Q: The target is a nucleotidyltransferase substrate binding protein like protein from Methanobrevibacter.

Target sequence: MEKTLAEEEKLNIYPITKSYELFSHSLIFYDQLEKRIENNPNSKDNEILANVGKSAVIGGFKLFFDQLITIMRKYIEYEDGRDECATYKCFFRTAGEKGLIDDFYKWMEFYRARDSVSEAPYSDEAVNNICLIAKEFDIYAKKIIAVLEEKILEM

Starting nanobody, with each chain numbered sequentially: QVQLVESGGGVVQTGDSLMLSCTVSGHIFLNQLLGWFRQTPRKQREFVAAILWTSGKAIYGNSVKGRFTVSRDNAKNMVYLRMNSLKPEDTAVYFCAVALNIRPGQIKPEEYDYWGQGTQVTVSS

The predicted pose of the binder on its target:
Amino acid sequence: MEKTLAEEEKLNIYPITKSYELFSHSLIFYDQLEKRIENNPNSKDNEILANVGKSAVIGGFKLFFDQLITIMRKYIEYEDGRDECATYKCFFRTAGEKGLIDDFYKWMEFYRARDSVSEAPYSDEAVNNICLIAKEFDIYAKKIIAVLEEKILEM
Amino acid sequence: QVQLVESGGGVVQTGDSLMLSCTVSGHIFLNQLLGWFRQTPRKQREFVAAILWTSGKAIYGNSVKGRFTVSRDNAKNMVYLRMNSLKPEDTAVYFCAVALNIRPGQIKPEEYDYWGQGTQVTVSS
């Protein structure tokens, strides 16, 4: 299949570098904050900081997840010439067939967590769950970034 | 604000080995692709090798495949080019380069965003 230069330009991963940086920093900050809270758990200042930290993680997760999905979709469109998936179930199955992801059910879990960010208001339990899922997402996202880089370079 | 400094160039004999180093500094959270190019007088820069910072996957120019190996050390922010079985045709100024974006095939100099000053490698007969 012959590809144009304009189609090749659509496949750069530069846009997700910045959103990953922000997401990664939010996780680092939140981990440091959790240690501070353990040392002084009844401080009202620490309660405020905890809420700010969780909001930063959730916001960074949402932004990075959305941009990562966008570049994955562009890759699939480059390979197939079109993307006919109307659902994330279809999308993640296709991504698995293309070798972008190796765990369909885990990626559906990440999607549900990201989708729940739009469903505010949050219980404390829901917020904590999203933050836990975001930490795990970091591991899986690094894998797909590496896979995308290799696939794009090898085209 | 990425800065690249090559070192390790010099004069060697045909058949010798030499290792070049590139120190990468500046604010880069994710280095995408680090490449080596070479240039002789009055010619365009020729692609030598490149390595993905994250995965360590490498690509090579046809003239050096099998003889040269590119590697990186993420902890030291270093990229290396080990050159074995050197020939007089390998005589050139060698440049380290960084691309902040990954593109298919990515062997063209204009696809790289930052460049070092170069280090001379001379291979005597």

All structures and binding effects here come from computed models of the complex, not from measurement.

What's the predicted effect on binding of the nanobody substitutions F29->Y and I102->Y?

A: Negative, strongly so. Originally, binder F29 rests against target E21, while I102 in CDR3 nestles among target I13, E149, I152 and L153. The mutant has no reliable placement on the target. Tyrosine may be too bulky at 102, though neither substitution is tested alone.

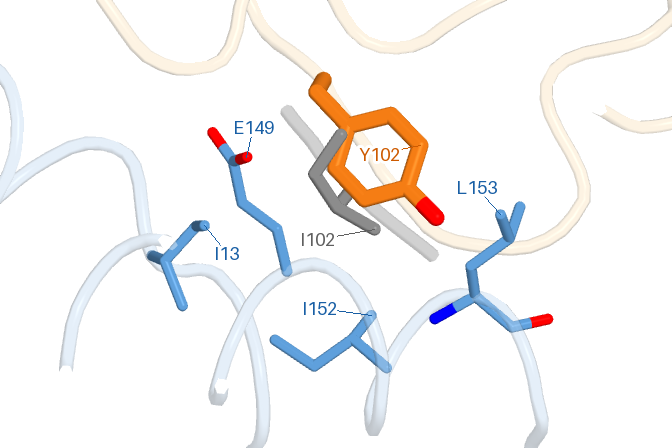
Binder I102->Y is shown with the old side chain gray, the new one orange, and target I13, E149, I152 and L153 blue. Dashes in these pictures mark polar contacts in a single prediction; the text counts only contacts that most of the models share.

Q: With the starting design still the reference, what's the predicted binding outcome of L30->I and N31->S?

A: An improvement, making this the new reference. In CDR1, I30 keeps leucine's contact with target Y20 and adds T17. Binder N31 has no steady partner, whereas S31 hydrogen-bonds to target E149, suggesting that a short hydroxyl side chain suits this carboxylate. Binder H27 also gains contact with target E21, while N101 loses its hydrogen bond to the target's Y14 backbone.

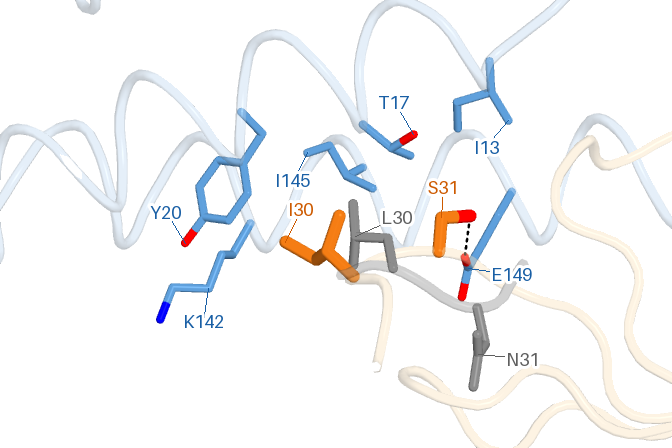
Binder L30->I and N31->S appear with target T17, Y20 and E149.

Q: Is I59->L with I102->F expected to be neutral for binding?

A: No, it's highly detrimental. In the reference, binder I59 in CDR2 and I102 both lean on target L153, but the mutant cannot be positioned with confidence. Both replacements are hydrophobic, so shape or size is the likelier problem.

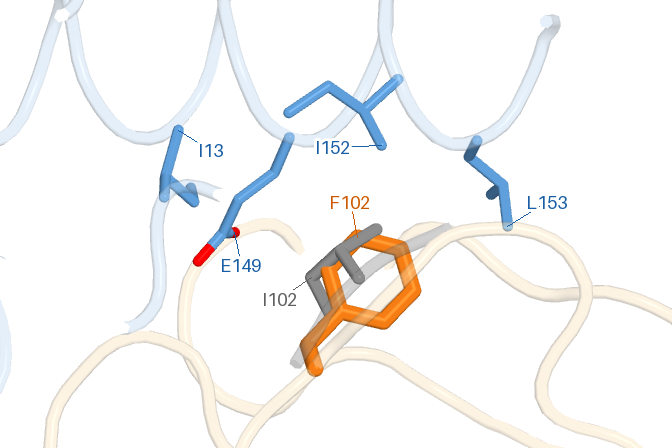
Binder I102->F is drawn among target I13, E149, I152 and L153.

Q: What's the modelled effect of F29->L, I30->P, I59->V and P104->V?

A: Very negative. The reference sets binder I30 against target T17 and Y20, I59 against L153, and P104 against E8 and M155, while F29 only grazes the surface. No dependable complex emerges for the mutant. Proline could distort CDR1, but the blame cannot be assigned to one substitution.

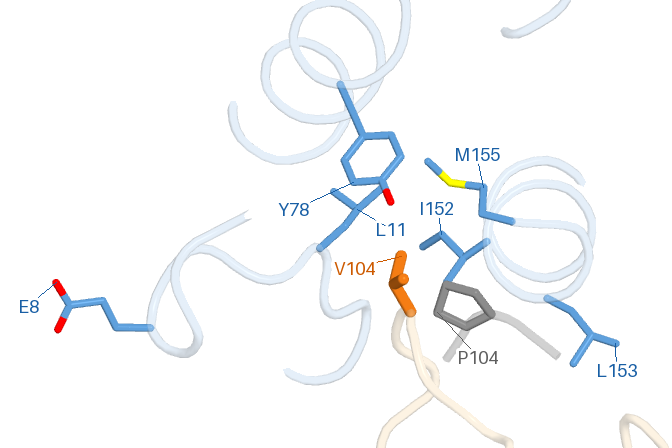
Binder P104->V is shown near target E8, I152 and M155.

Q: What binding outcome is predicted for N101->G and P104->G?

A: A reduction. Binder N101 hydrogen-bonds to target N12 and the I13 backbone, which G101 merely brushes. G104 exchanges proline's contacts with target E8 and M155 for a backbone hydrogen bond to I152, and binder S31 gains packing against target E149. Those gains may not cover the cost of lost side chains and a floppier CDR3.

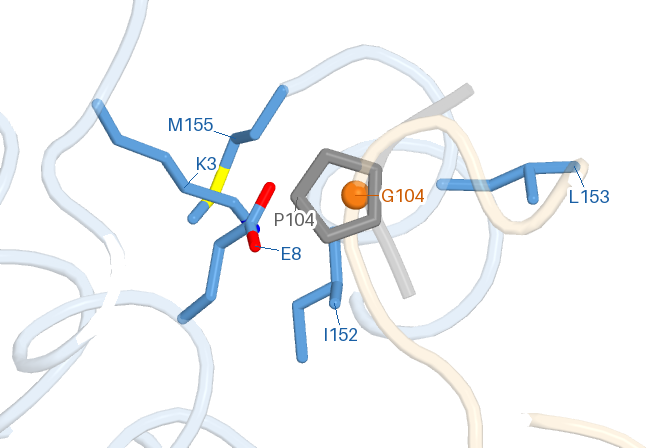
Binder P104->G appears with target E8, I152 and M155.

Q: Is L33->M with I59->K a neutral change for predicted binding?

A: No, it's detrimental. M33 preserves leucine's contact with target L153, but K59 hardly reaches that residue, which I59 covers in the reference. A charged lysine is plausibly a poorer partner for this hydrophobic spot. Other contacts reshuffle: binder T54 gains a hydrogen bond to target E149, for example, while binder S55 and K57 lose packing against target E150 and E154, respectively.

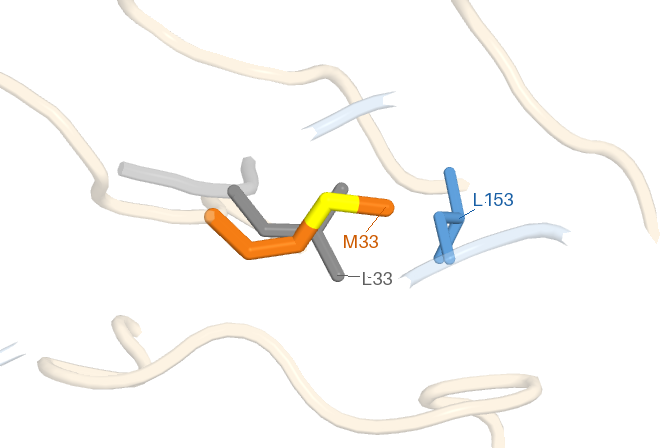
Binder L33->M is drawn beside target L153.

Q: What's the expected effect on binding of S55->Y, K57->E, I59->R and I102->L?

A: Sharply negative. In the reference, binder S55 hydrogen-bonds to target E150, and K57 forms a salt bridge with target E154. The mutant's position is too uncertain to read contacts from. Glutamate at 57 could be repelled by this acidic patch, although the other substitutions may contribute too.

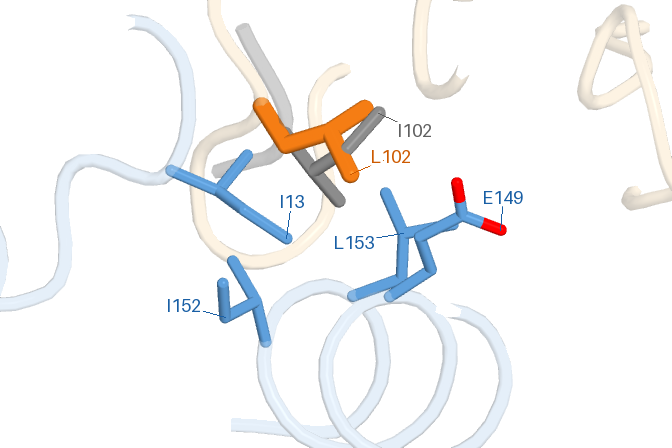
Binder I102->L is shown among target I13, E149, I152 and L153.

Q: What's the computed binding outcome of I30->L and S31->Y?

A: A large reduction. The reference has binder I30 on target T17 and Y20, and S31 bonded to E149, whereas the mutant finds no convincing fit. Since the starting design accommodates leucine at 30, suspicion falls mainly on the big ring at 31.

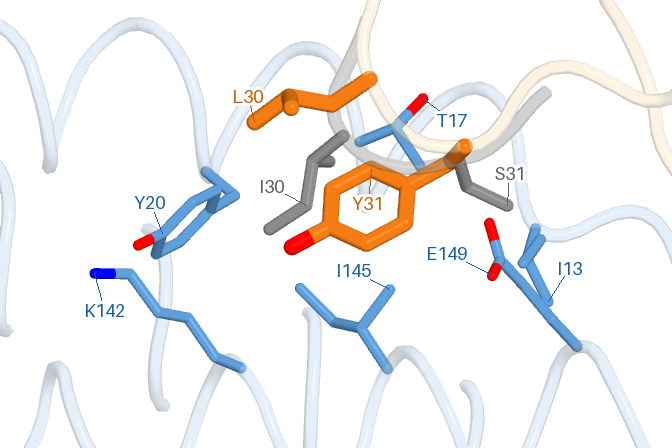
Binder S31->Y and I30->L appear with target T17, Y20, I145 and E149.

Q: Are F29->R and P104->M together predicted to be neutral?

A: No, they're severely detrimental. Binder F29 only skims target Y14 and E21, while P104 lies against target E8 and M155. The mutant yields no trustworthy arrangement, so its contacts offer no explanation. Losing proline's rigidity in CDR3 is one possibility.

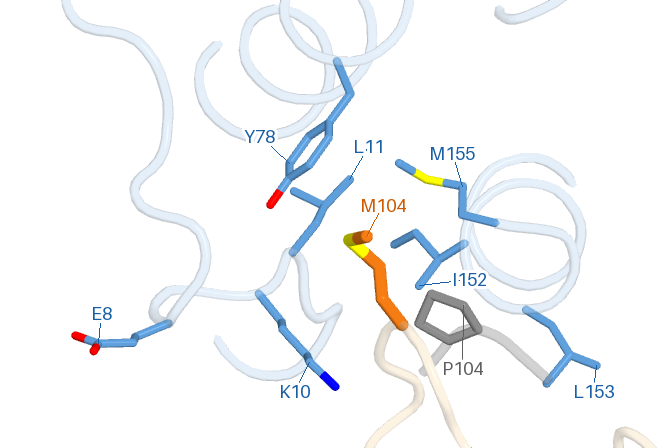
Binder P104->M is drawn near target E8, I152 and M155.

Q: What's the predicted effect of F29->L, L52->G, L100->E and R103->F?

A: Positive, and this mutant becomes the reference. Yet all four positions lose contact. L29 has no steady partner, G52 gives up leucine's packing against target E149, E150 and L153, and E100 only brushes target Y14 and T17. F103 forfeits arginine's salt bridge to target E9.

The nanobody also shifts, bringing its I28 onto target Y20 and its T54 onto target K142 and I145, while its H27 and S31 lose their hydrogen bonds. Removing bulk at 52 might allow better seating, but the local contacts don't explain the gain.

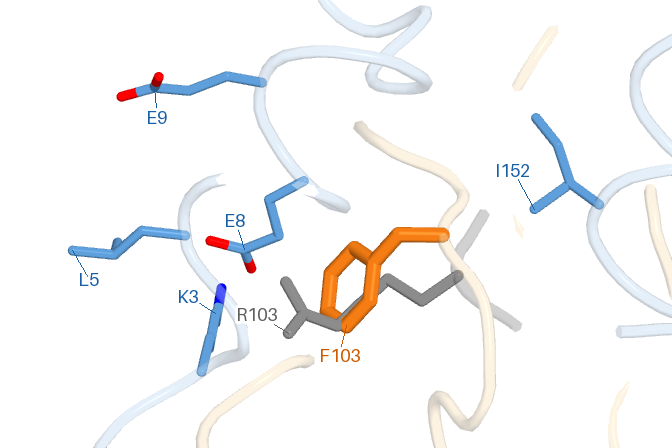
Binder R103->F is shown with target K3, E9 and I152.

Q: What's the modelled binding outcome of I30->F, I102->Y, F103->I and P104->L?

A: A steep reduction. F30 loses isoleucine's contact with target T17, and Y102 loses L153. L104 surrenders proline's packing against target I152 and M155. Binder I103 does reach target E9, and T54 gains a hydrogen bond to E149, but the larger side chains at 30, 102 and 104 seem to fit less well.

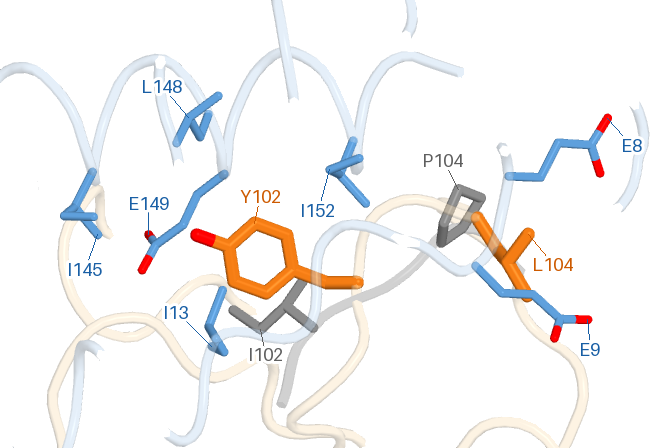
Binder I102->Y and P104->L appear with target E9, I13, E149 and I152.

Q: Is H27->L with I102->S neutral as far as predicted binding goes?

A: No, it's detrimental. L27 loses histidine's contact with target T17. S102 only skims target L11, N12, I13 and I152, probably being too small and polar for the largely hydrophobic site that isoleucine fills. Target K10 gains a contact with binder F103 and a salt bridge with binder E111, apparently without making up the loss.

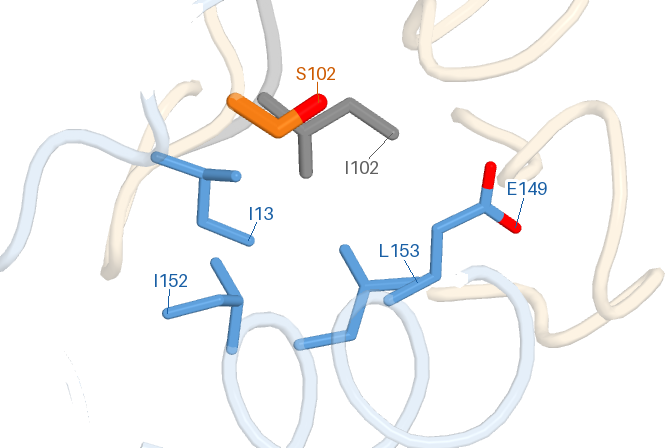
Binder I102->S is drawn among target I13, E149, I152 and L153.

Q: What effect are T54->S and I102->V expected to have on binding?

A: A positive one, so both are carried forward. V102 keeps contact with target I13 and L153, lets go of E149 and I152, and uses its backbone to hydrogen-bond to target N12 and the I13 backbone. A smaller branched side chain may let the loop settle closer.

S54 retains target A146 and the backbone hydrogen bond to E149, but leaves K142 and I145. Binder H27 and S31 regain hydrogen bonds to target E21 and E149, while binder K57 loses its salt bridge. The two substitutions' contributions cannot be separated.

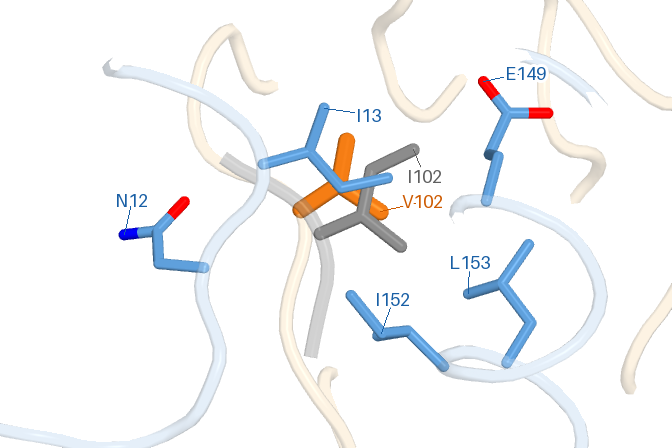
Binder I102->V is shown with target N12, I13, E149, I152 and L153.

Q: What's the predicted binding outcome of L29->I and S31->R?

A: A major reduction. I29 loses leucine's contacts with target Y14 and T17. R31 reaches target I13, I16, T17 and I145 and hydrogen-bonds to T17, but serine's bond to E149 disappears. Binder N101 and V102 also lose interactions with target N12, so the long arginine may disturb the seating of CDR3.

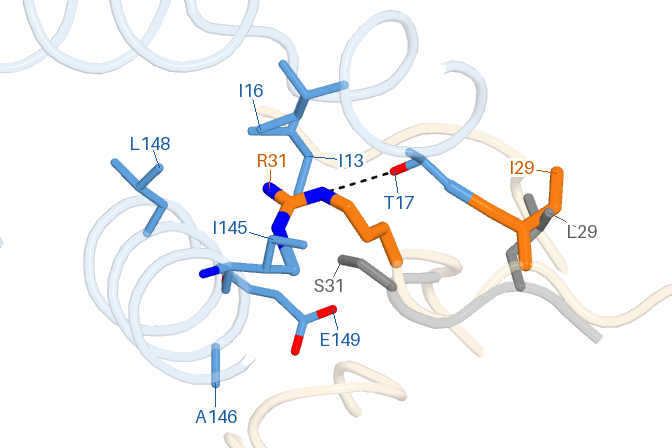
Binder S31->R and L29->I appear with target I13, I16, T17, I145 and E149.

Q: Is G52->L with V102->Q modelled as a neutral change?

A: No, it's strongly detrimental, and the reference stands. Binder G52 sits lightly by target E149 and L153, and V102 fits against I13 and L153, but the mutant has no credible placement. Earlier references accommodate leucine at 52, which points toward the longer, polar glutamine, though leucine might no longer fit after the nanobody's shift.

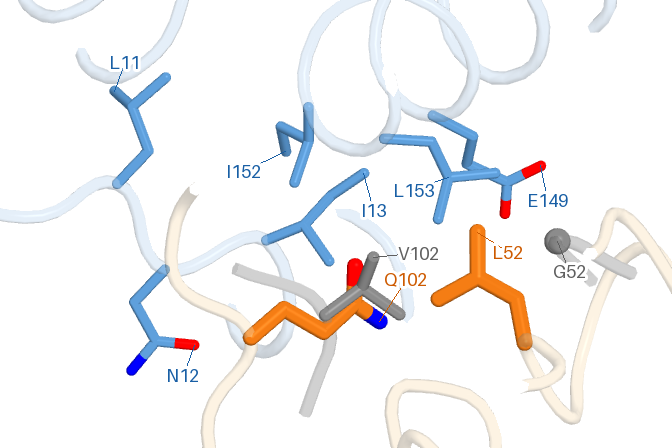
Binder V102->Q and G52->L are drawn with target N12, I13, E149 and L153.

Q: Which design comes out best overall?

A: The one carrying F29->L, L30->I, N31->S, L52->G, T54->S, L100->E, I102->V and R103->F. It is predicted to bind far better than the start, with a confidently modelled interface.

Its sequence is: QVQLVESGGGVVQTGDSLMLSCTVSGHILISQLLGWFRQTPRKQREFVAAIGWSSGKAIYGNSVKGRFTVSRDNAKNMVYLRMNSLKPEDTAVYFCAVAENVFPGQIKPEEYDYWGQGTQVTVSS

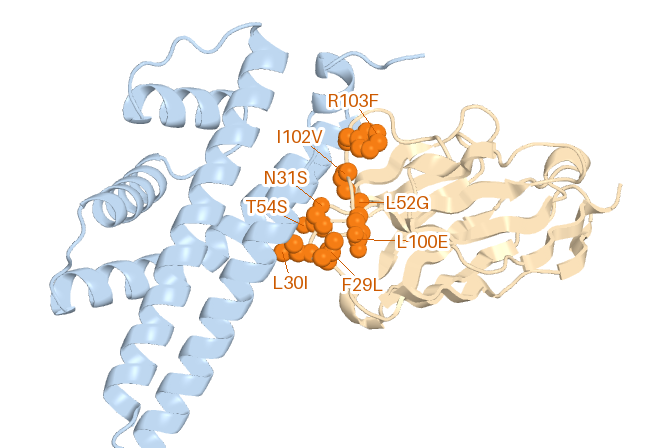
The whole final complex shows the target in pale blue, the binder in pale orange, and side chains that differ from the start as orange spheres.

Q: What does this target want from a binder?

A: The predictions favor compact side chains and close hydrogen bonding, although substitutions always come in groups, so each positional preference is an inference.

In CDR3, they favor a small, branched hydrophobic residue such as valine at 102 against target I13 and L153, with N101 bonding to target N12 and P104 resting on target I152 and M155. In CDR1, aliphatic L29, I30 and L33 cover target Y14, T17, Y20, I145 and L153, while polar H27 and S31 bond to target E21 and E149. In CDR2, glycine at 52 and serines at 54 and 55 suit a loop that hydrogen-bonds closely around target E149, with K57 beside the acidic E150 and E154.

The predictions disfavor designs with aromatic or polar residues, or even leucine, at binder position 102, bulky residues at 31, charge at 59, reversed charge at 57, or a replacement for the proline at 104.